The site on this reverse transcriptase-like protein from the Terrabacteria group poses a problem of mixed chemistry. It is largely the exposed side of a helix, where aliphatic and very small residues sit among amides, with arginines around the edge. A binder has to cover this surface while accommodating the polar groups it takes out of water. All structures and binding outcomes described here were computed, and none was measured in an assay.

Target sequence: MKPLEVFTSTAFRDRKAGVGIVIRSSGQTVRVVRRPVGAHSRAEAAYRALLHGVWKARGTGARQIRVYSDNPDIVDQLTGRSEVPAELVGLYLQTRAILNAYRWSAVEHLPRERNAEAALAAFEALDQEASEPDLEMDDLDTLPLFSTSSTTR

Starting binder sequence: SIEEIRRLLEFIDELIEEYQRIVRASPAGSREGRRARRKLANLRRLKRAANRYLRWLQRQQRRQRRRRRRQ

The 71-residue minibinder met the site with two helices. From the first, Leu8, Phe11 and Leu15 lay along the target between Leu93 and Ala101. The second ran from Arg35, beside target Arg103, to Tyr53, over target Val89 and Gly90. Each trial mutated the best design so far and was compared with it.

## Trial 1: A49E

Ala49, on the binder's second helix, only grazed target Leu93. With A49E, predicted affinity was higher, and the mutation was kept. The glutamate formed a salt bridge with target Arg96, which probably outweighed the loss of a backbone hydrogen bond from binder Lys39 to target Asn100.

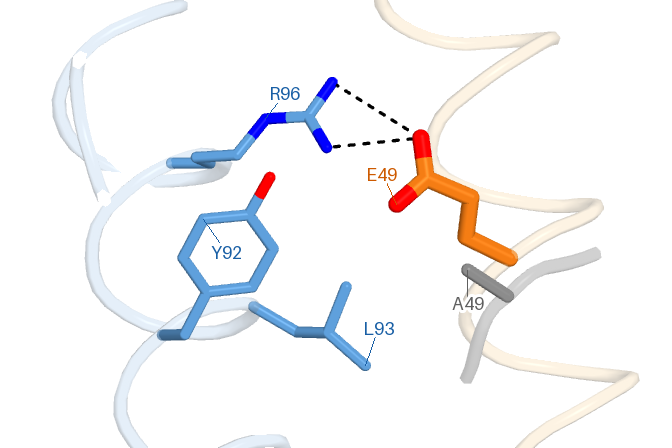
A49E beside target Leu93 and Arg96, with the old side chain gray, the new one orange and target residues blue. Only one of the repeated predictions is pictured each time, with dashes for its possible hydrogen bonds; the description keeps to bonds found in a majority of the models.

## Trial 2: L46K

L46K replaced a second-helix leucine that rested on target Leu93, Arg96 and Ala97. The variant ranked far worse and was dropped. It could not be placed on the target with confidence, but a likely explanation is that lysine brought charge into a nonpolar contact, next to an arginine of the same sign.

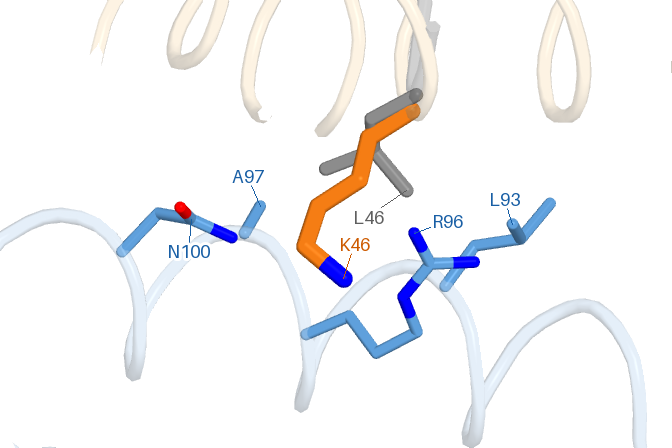
L46K laid onto the earlier pose, with target Leu93, Arg96 and Ala97.

## Trial 3: L8E

On the first helix, Leu8 lay against target Leu93, Gln94 and Leu145. The calculation strongly disfavored L8E, so leucine stayed. The glutamate sat against target Gly90 and Gln94 in a shifted pose, and binder Leu15 left target Ala101. A carboxylate is costly to strip of water, and the target's leucines presumably offered nothing in return.

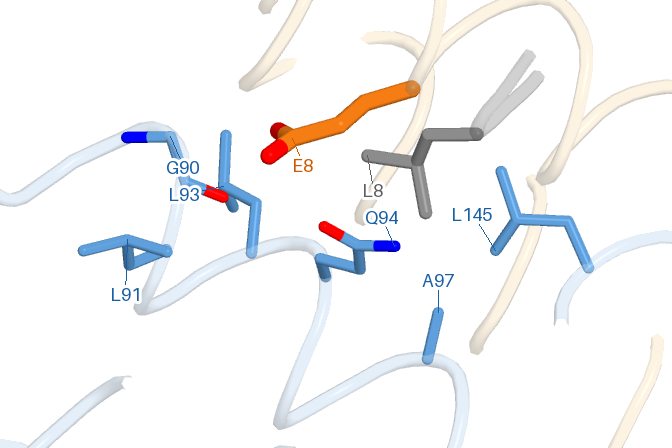
L8E among target Gly90, Leu93, Gln94 and Leu145.

## Trial 4: E4D

E4D shortened an acidic side chain near the binder's N-terminus that just brushed target Gln94 and Leu145. Predicted affinity was essentially unchanged, and Glu4 remained. The aspartate lay near the like charge of target Asp141, perhaps tolerated because this position is peripheral.

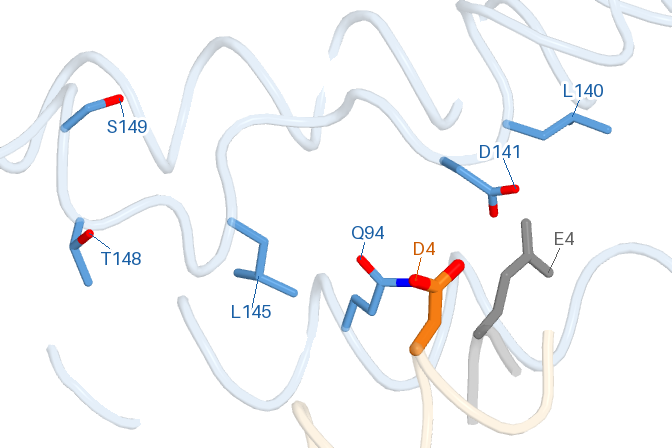
E4D near target Gln94, Asp141 and Leu145.

## Trial 5: F11A

The ring of binder Phe11 nestled among target Trp55, Ala97, Ile98 and Leu145, and F11A removed it. This design was expected to be a much weaker binder and was discarded. Alanine touched only target Phe146, while binder Leu15, Tyr19 and Leu43 lost contacts with target Asn100 and Ala101. The ring seems to have both filled a hydrophobic patch and helped seat its neighbors.

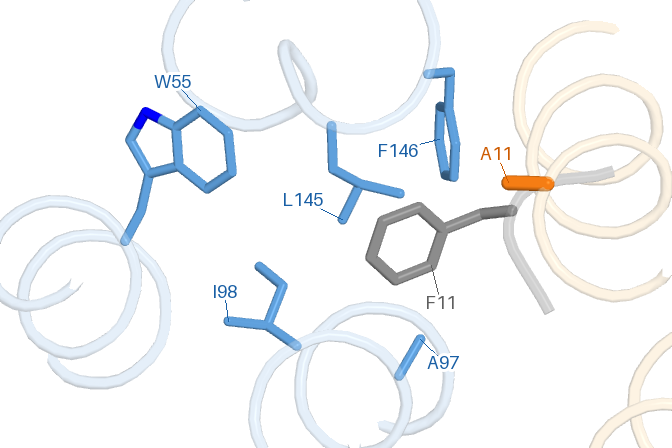
F11A with target Trp55, Ala97, Ile98, Leu145 and Phe146.

## Trial 6: I12R

I12R put arginine in place of a first-helix isoleucine that made only glancing contact with target Ala97. It was predicted to impair binding severely and was not kept. No reliable pose emerged. So small a contact hardly explains the loss, though a long, charged side chain may have crowded the interface or disturbed the binder's own packing.

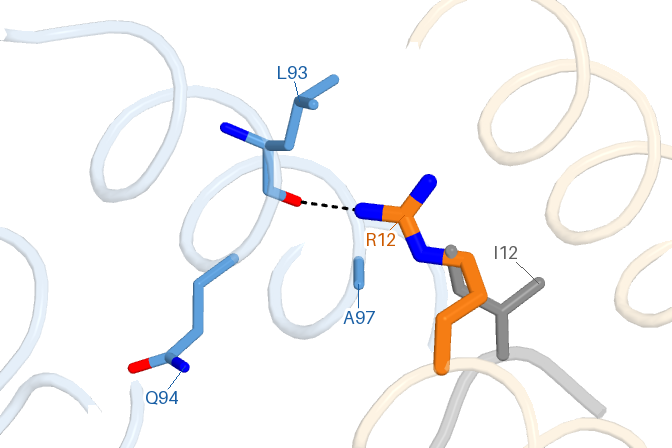
I12R near target Leu93, Gln94 and Ala97.

## Trial 7: F11A, K39Y and Y53E

Here F11A was combined with K39Y and Y53E. Phe11 had occupied the patch by target Trp55, Lys39 had hydrogen-bonded to the backbone of target Tyr102, and Tyr53 had covered target Val89, Gly90 and Leu93. The combination ranked far worse and was set aside. The binder adopted a different pose, with Ala11 on target Asn100 and Ala101, Tyr39 on target Val89, Tyr92 and Leu93, and Glu53 just reaching target Pro144. F11A alone had been very costly, so the other mutations cannot be judged.

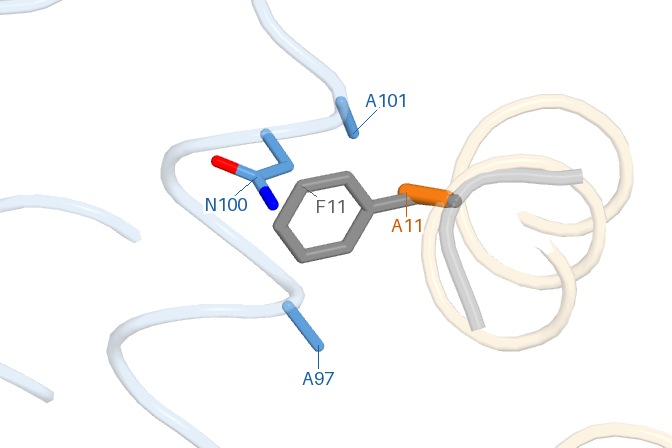
F11A with the old binder laid onto the new pose, beside target Ala97, Asn100 and Ala101.

## Trial 8: L15E, L46V and E49S

These mutations changed Leu15, which touched target Ala101; Leu46, on target Leu93, Arg96 and Ala97; and Glu49, paired with target Arg96. The ranking hardly moved, and none was adopted. Glu15 skimmed target Ala101, while Val46 and Ser49 both met target Leu93. A new salt bridge between binder Glu4 and target Arg48 may have offset the one lost. In this company, at least, a smaller aliphatic residue was acceptable at position 46.

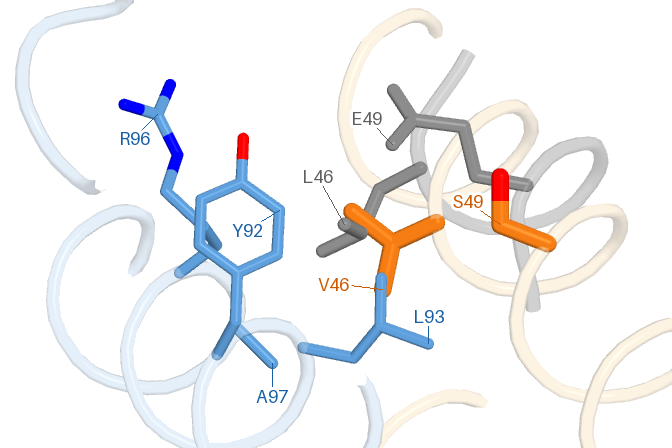
L46V and E49S facing target Leu93, Arg96 and Ala97.

## Trial 9: R35A

Binder Arg35 leaned on target Arg103, bringing like charges together. Trimming it with R35A left predicted affinity about where it was, and arginine was retained. Alanine made no lasting contact with the target, so any relief of repulsion may have been balanced by lost packing, or both effects were small.

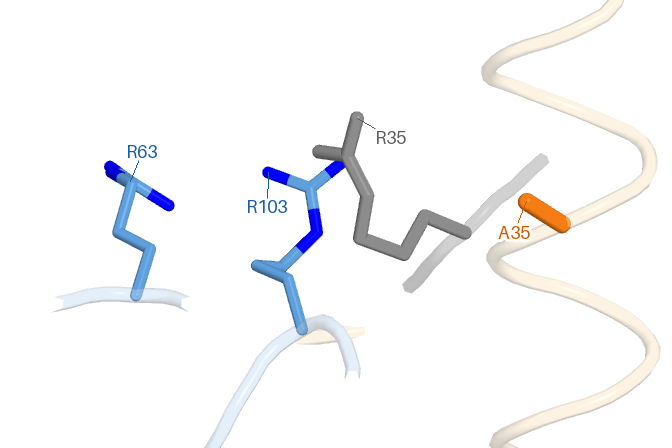
R35A near target Arg63 and Arg103.

## Trial 10: F11N

F11N offered a small amide in place of the ring that contacted target Trp55, Ala97, Ile98 and Leu145. Predicted affinity was far lower, and Phe11 stayed. The pose shifted, leaving asparagine against target Leu145 and Phe146, and the same neighboring contacts were lost as with alanine. Both results suggest a need for nonpolar bulk here.

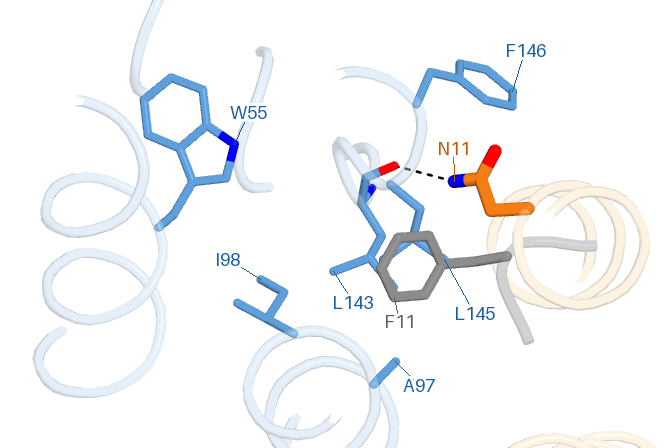
F11N among target Trp55, Ile98, Leu145 and Phe146.

## Trial 11: Y53W

Y53W enlarged the second-helix aromatic residue lying over target Val89, Gly90 and Leu93. The calculation disfavored it, and tyrosine was kept. Tryptophan still covered target Val89 and Gly90 but no longer Leu93, so the larger ring may have fitted this stretch of helix less well.

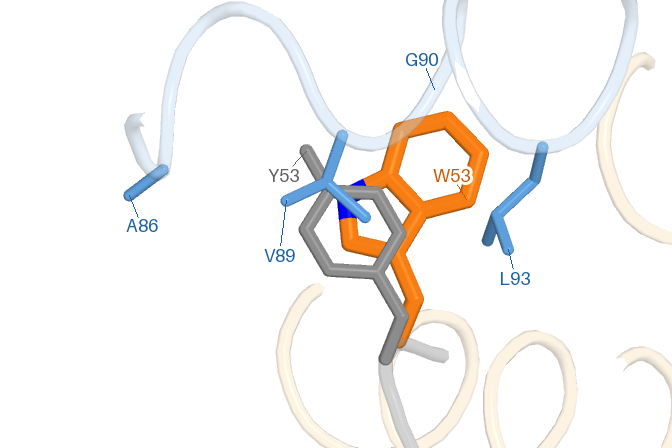
Y53W over target Val89, Gly90 and Leu93.

## Trial 12: E3Q, R7Y and L8F

On the first helix, E3Q changed a residue with no persistent target contact, R7Y one that touched target Pro144, and L8F the leucine on target Leu93, Gln94 and Leu145. Together they were predicted to impair binding greatly and were rejected. Neither Gln3 nor Tyr7 engaged the target. Phe8 added target Ala97 to the leucine's contacts, while binder Phe11 lost target Ala97 and Ile98. The two rings may have competed for space, although L8F was not tested alone.

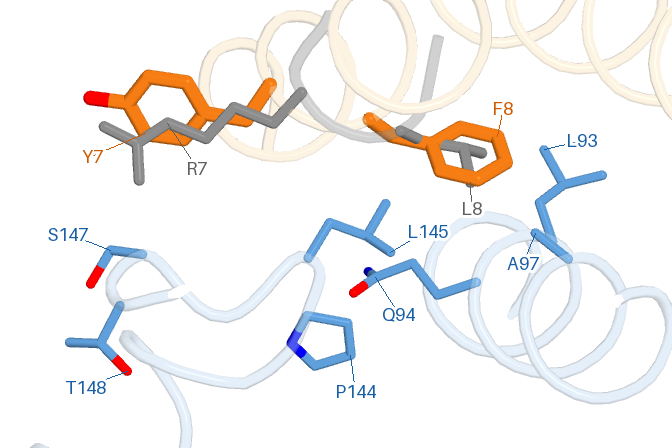
L8F and R7Y with target Leu93, Gln94, Ala97, Pro144 and Leu145.

## Trial 13: R35D

R35D reversed the charge of the binder arginine lying against target Arg103. The design ranked about level with the best so far and was not taken forward. Aspartate found no stable partner, possibly because it was too short to reach the target arginine.

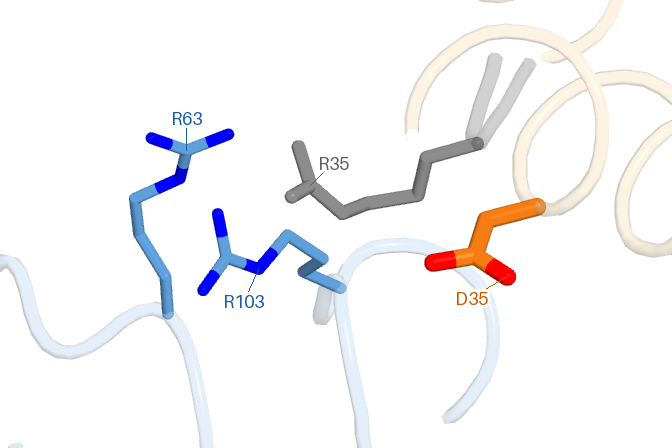
R35D near target Arg63 and Arg103.

## Trial 14: R35E

R35E placed a longer acid where Arg35 met target Arg103. The calculation showed no real preference, so Arg35 remained. Glutamate did form a salt bridge with target Arg103. An ion pair at the rim of an interface competes with water, which may be why it earned so little.

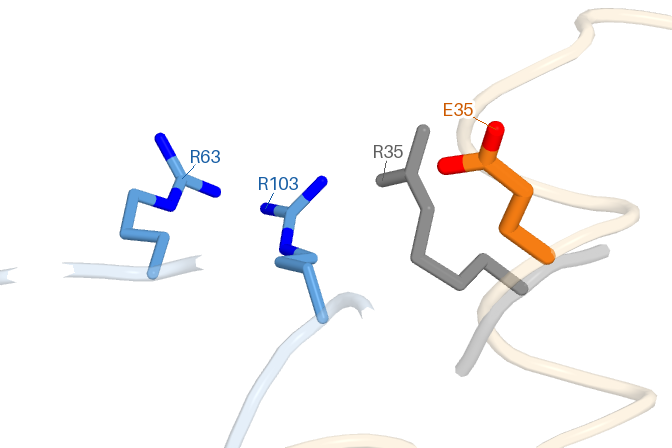
R35E with target Arg63 and Arg103.

## Trial 15: Y19W

Tyr19, on the binder's first helix, hydrogen-bonded to the backbone of target Asn100. Y19W was predicted to improve binding and joined A49E in the best design so far. Tryptophan preserved that bond and also lay against target Tyr102 and Arg103. The indole probably helped by offering a broader surface while still carrying a hydrogen-bond donor.

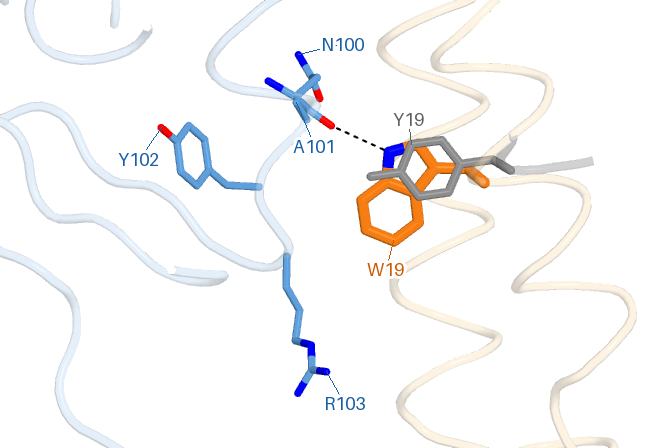
Y19W beside target Asn100, Tyr102 and Arg103.

## Trial 16: L8H, L15M and L46H

Three binder leucines changed together: Leu8 on target Leu93, Gln94 and Leu145; Leu15 on target Ala101; and Leu46 on target Leu93, Arg96 and Ala97. The variant was expected to be a far weaker binder and was dropped. Its position on the target was too uncertain to interpret. Polar rings at 8 and 46 are plausible causes, given the earlier results with charged residues there, but their effects were not separated.

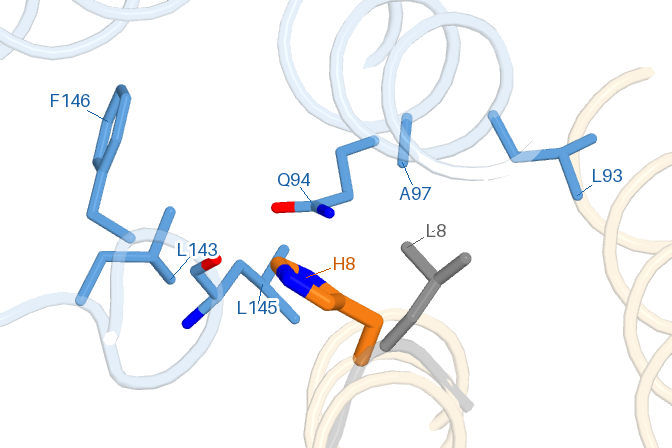
L8H laid onto the earlier pose, with target Leu93, Gln94 and Leu145.

## Trial 17: R35H, N42S and L46F

These second-helix mutations replaced Arg35 by target Arg103, Asn42 at the fringe of target Asn100, and Leu46 on target Leu93, Arg96 and Ala97. The set was heavily disfavored by the calculation and went no further. His35 hydrogen-bonded to the backbone of target Arg103, while Ser42 and Phe46 kept their predecessors' partners. Across the binder, however, Phe11 lost target Trp55 and Trp19 lost its bond to target Asn100. Extra bulk at 46 may have altered how the first helix sat, though no single mutation can be blamed.

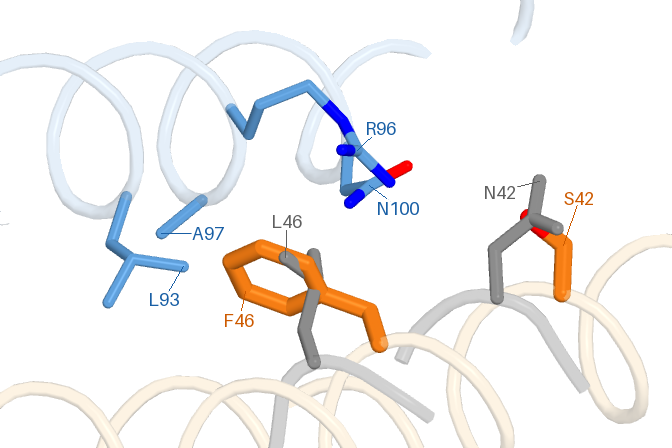
L46F and N42S facing target Leu93, Arg96, Ala97 and Asn100.

## Trial 18: I5M, L15D and L43D

I5M replaced an isoleucine that scarcely reached target Gly90, while L15D and L43D replaced leucines on target Ala101 and Asn100, respectively. Predicted affinity was higher, and all three were carried forward. Met5 lay across target Gly90 and Gln94, Asp15 stayed on target Ala101, and Asp43 hydrogen-bonded to target Asn100. Binder Phe11 gained target Arg58 and Ala101, and binder Ile12 settled onto target Ala97, although Trp19 lost its hydrogen bond. Fuller packing and a polar partner for the target's amide could both have contributed, but the credit belongs to the set.

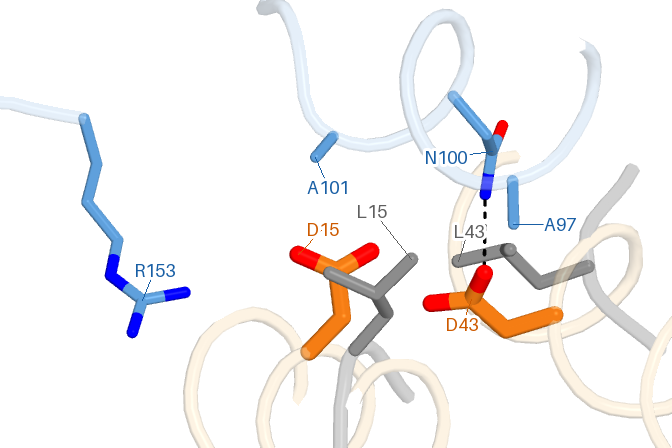
L15D and L43D near target Ala97, Asn100 and Ala101.

## Trial 19: E4N, W19N and R35D

E4N changed a residue lightly touching target Arg48 and Gln94, W19N removed the indole now resting on target Ala101, and R35D replaced the arginine against target Arg103. The design ranked worse and was not kept. Asn4 met target Phe146 and hydrogen-bonded to the backbone of target Ser147, but Asn19 and Asp35 held no contacts, and binder Lys39 lost its bond to target Tyr102. Since R35D had been neutral earlier, losing the indole is a reasonable but unproven explanation.

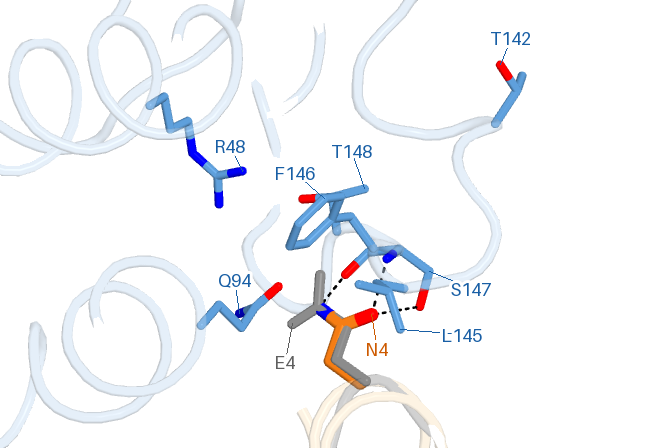
E4N with target Arg48, Gln94, Phe146 and Ser147.

## What this target wants from a binder

The best design overall came from trial 18. It carried I5M, L15D, Y19W, L43D and A49E, ranked far better than the start, and had a confidently predicted interface.

Final binder sequence: SIEEMRRLLEFIDEDIEEWQRIVRASPAGSREGRRARRKLANDRRLKREANRYLRWLQRQQRRQRRRRRRQ

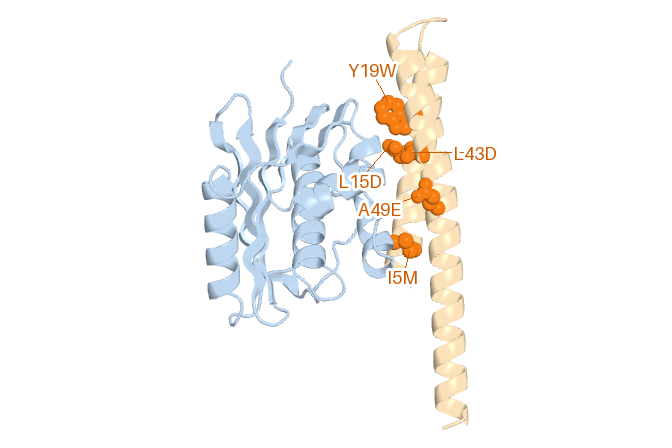
The whole final complex, with the target pale blue, the binder pale orange and side chains that differ from the start as orange spheres.

The predictions favor a closely fitted hydrophobic center. Binder position 11 wants a large nonpolar group, here phenylalanine, against target Trp55, Ala97 and Ile98. Leucine suits position 8, over target Leu93 and Gln94, and position 46, over target Arg96 and Ala97, with isoleucine alongside at 12. Toward the ends of the site, tyrosine is preferred to tryptophan at 53, whereas tryptophan is preferred at 19.

Around that center, the calculations favor a more polar border. Binder Lys39, Asn42 and Asp43 all hydrogen-bonded to target Asn100 in the final model, and Asp43 was favored together with Met5 and Asp15. Glutamate is preferred to alanine at 49, although in the final model it rested on target Leu93 without its earlier salt bridge. Position 35 appears largely indifferent, even to a complementary charge.

The changes to avoid, by these predictions, are small or polar residues at 11 and charged ones at 8, 12 or 46. Aromatic rings at 8 and 46 also deserve caution, though they were tried only alongside other mutations.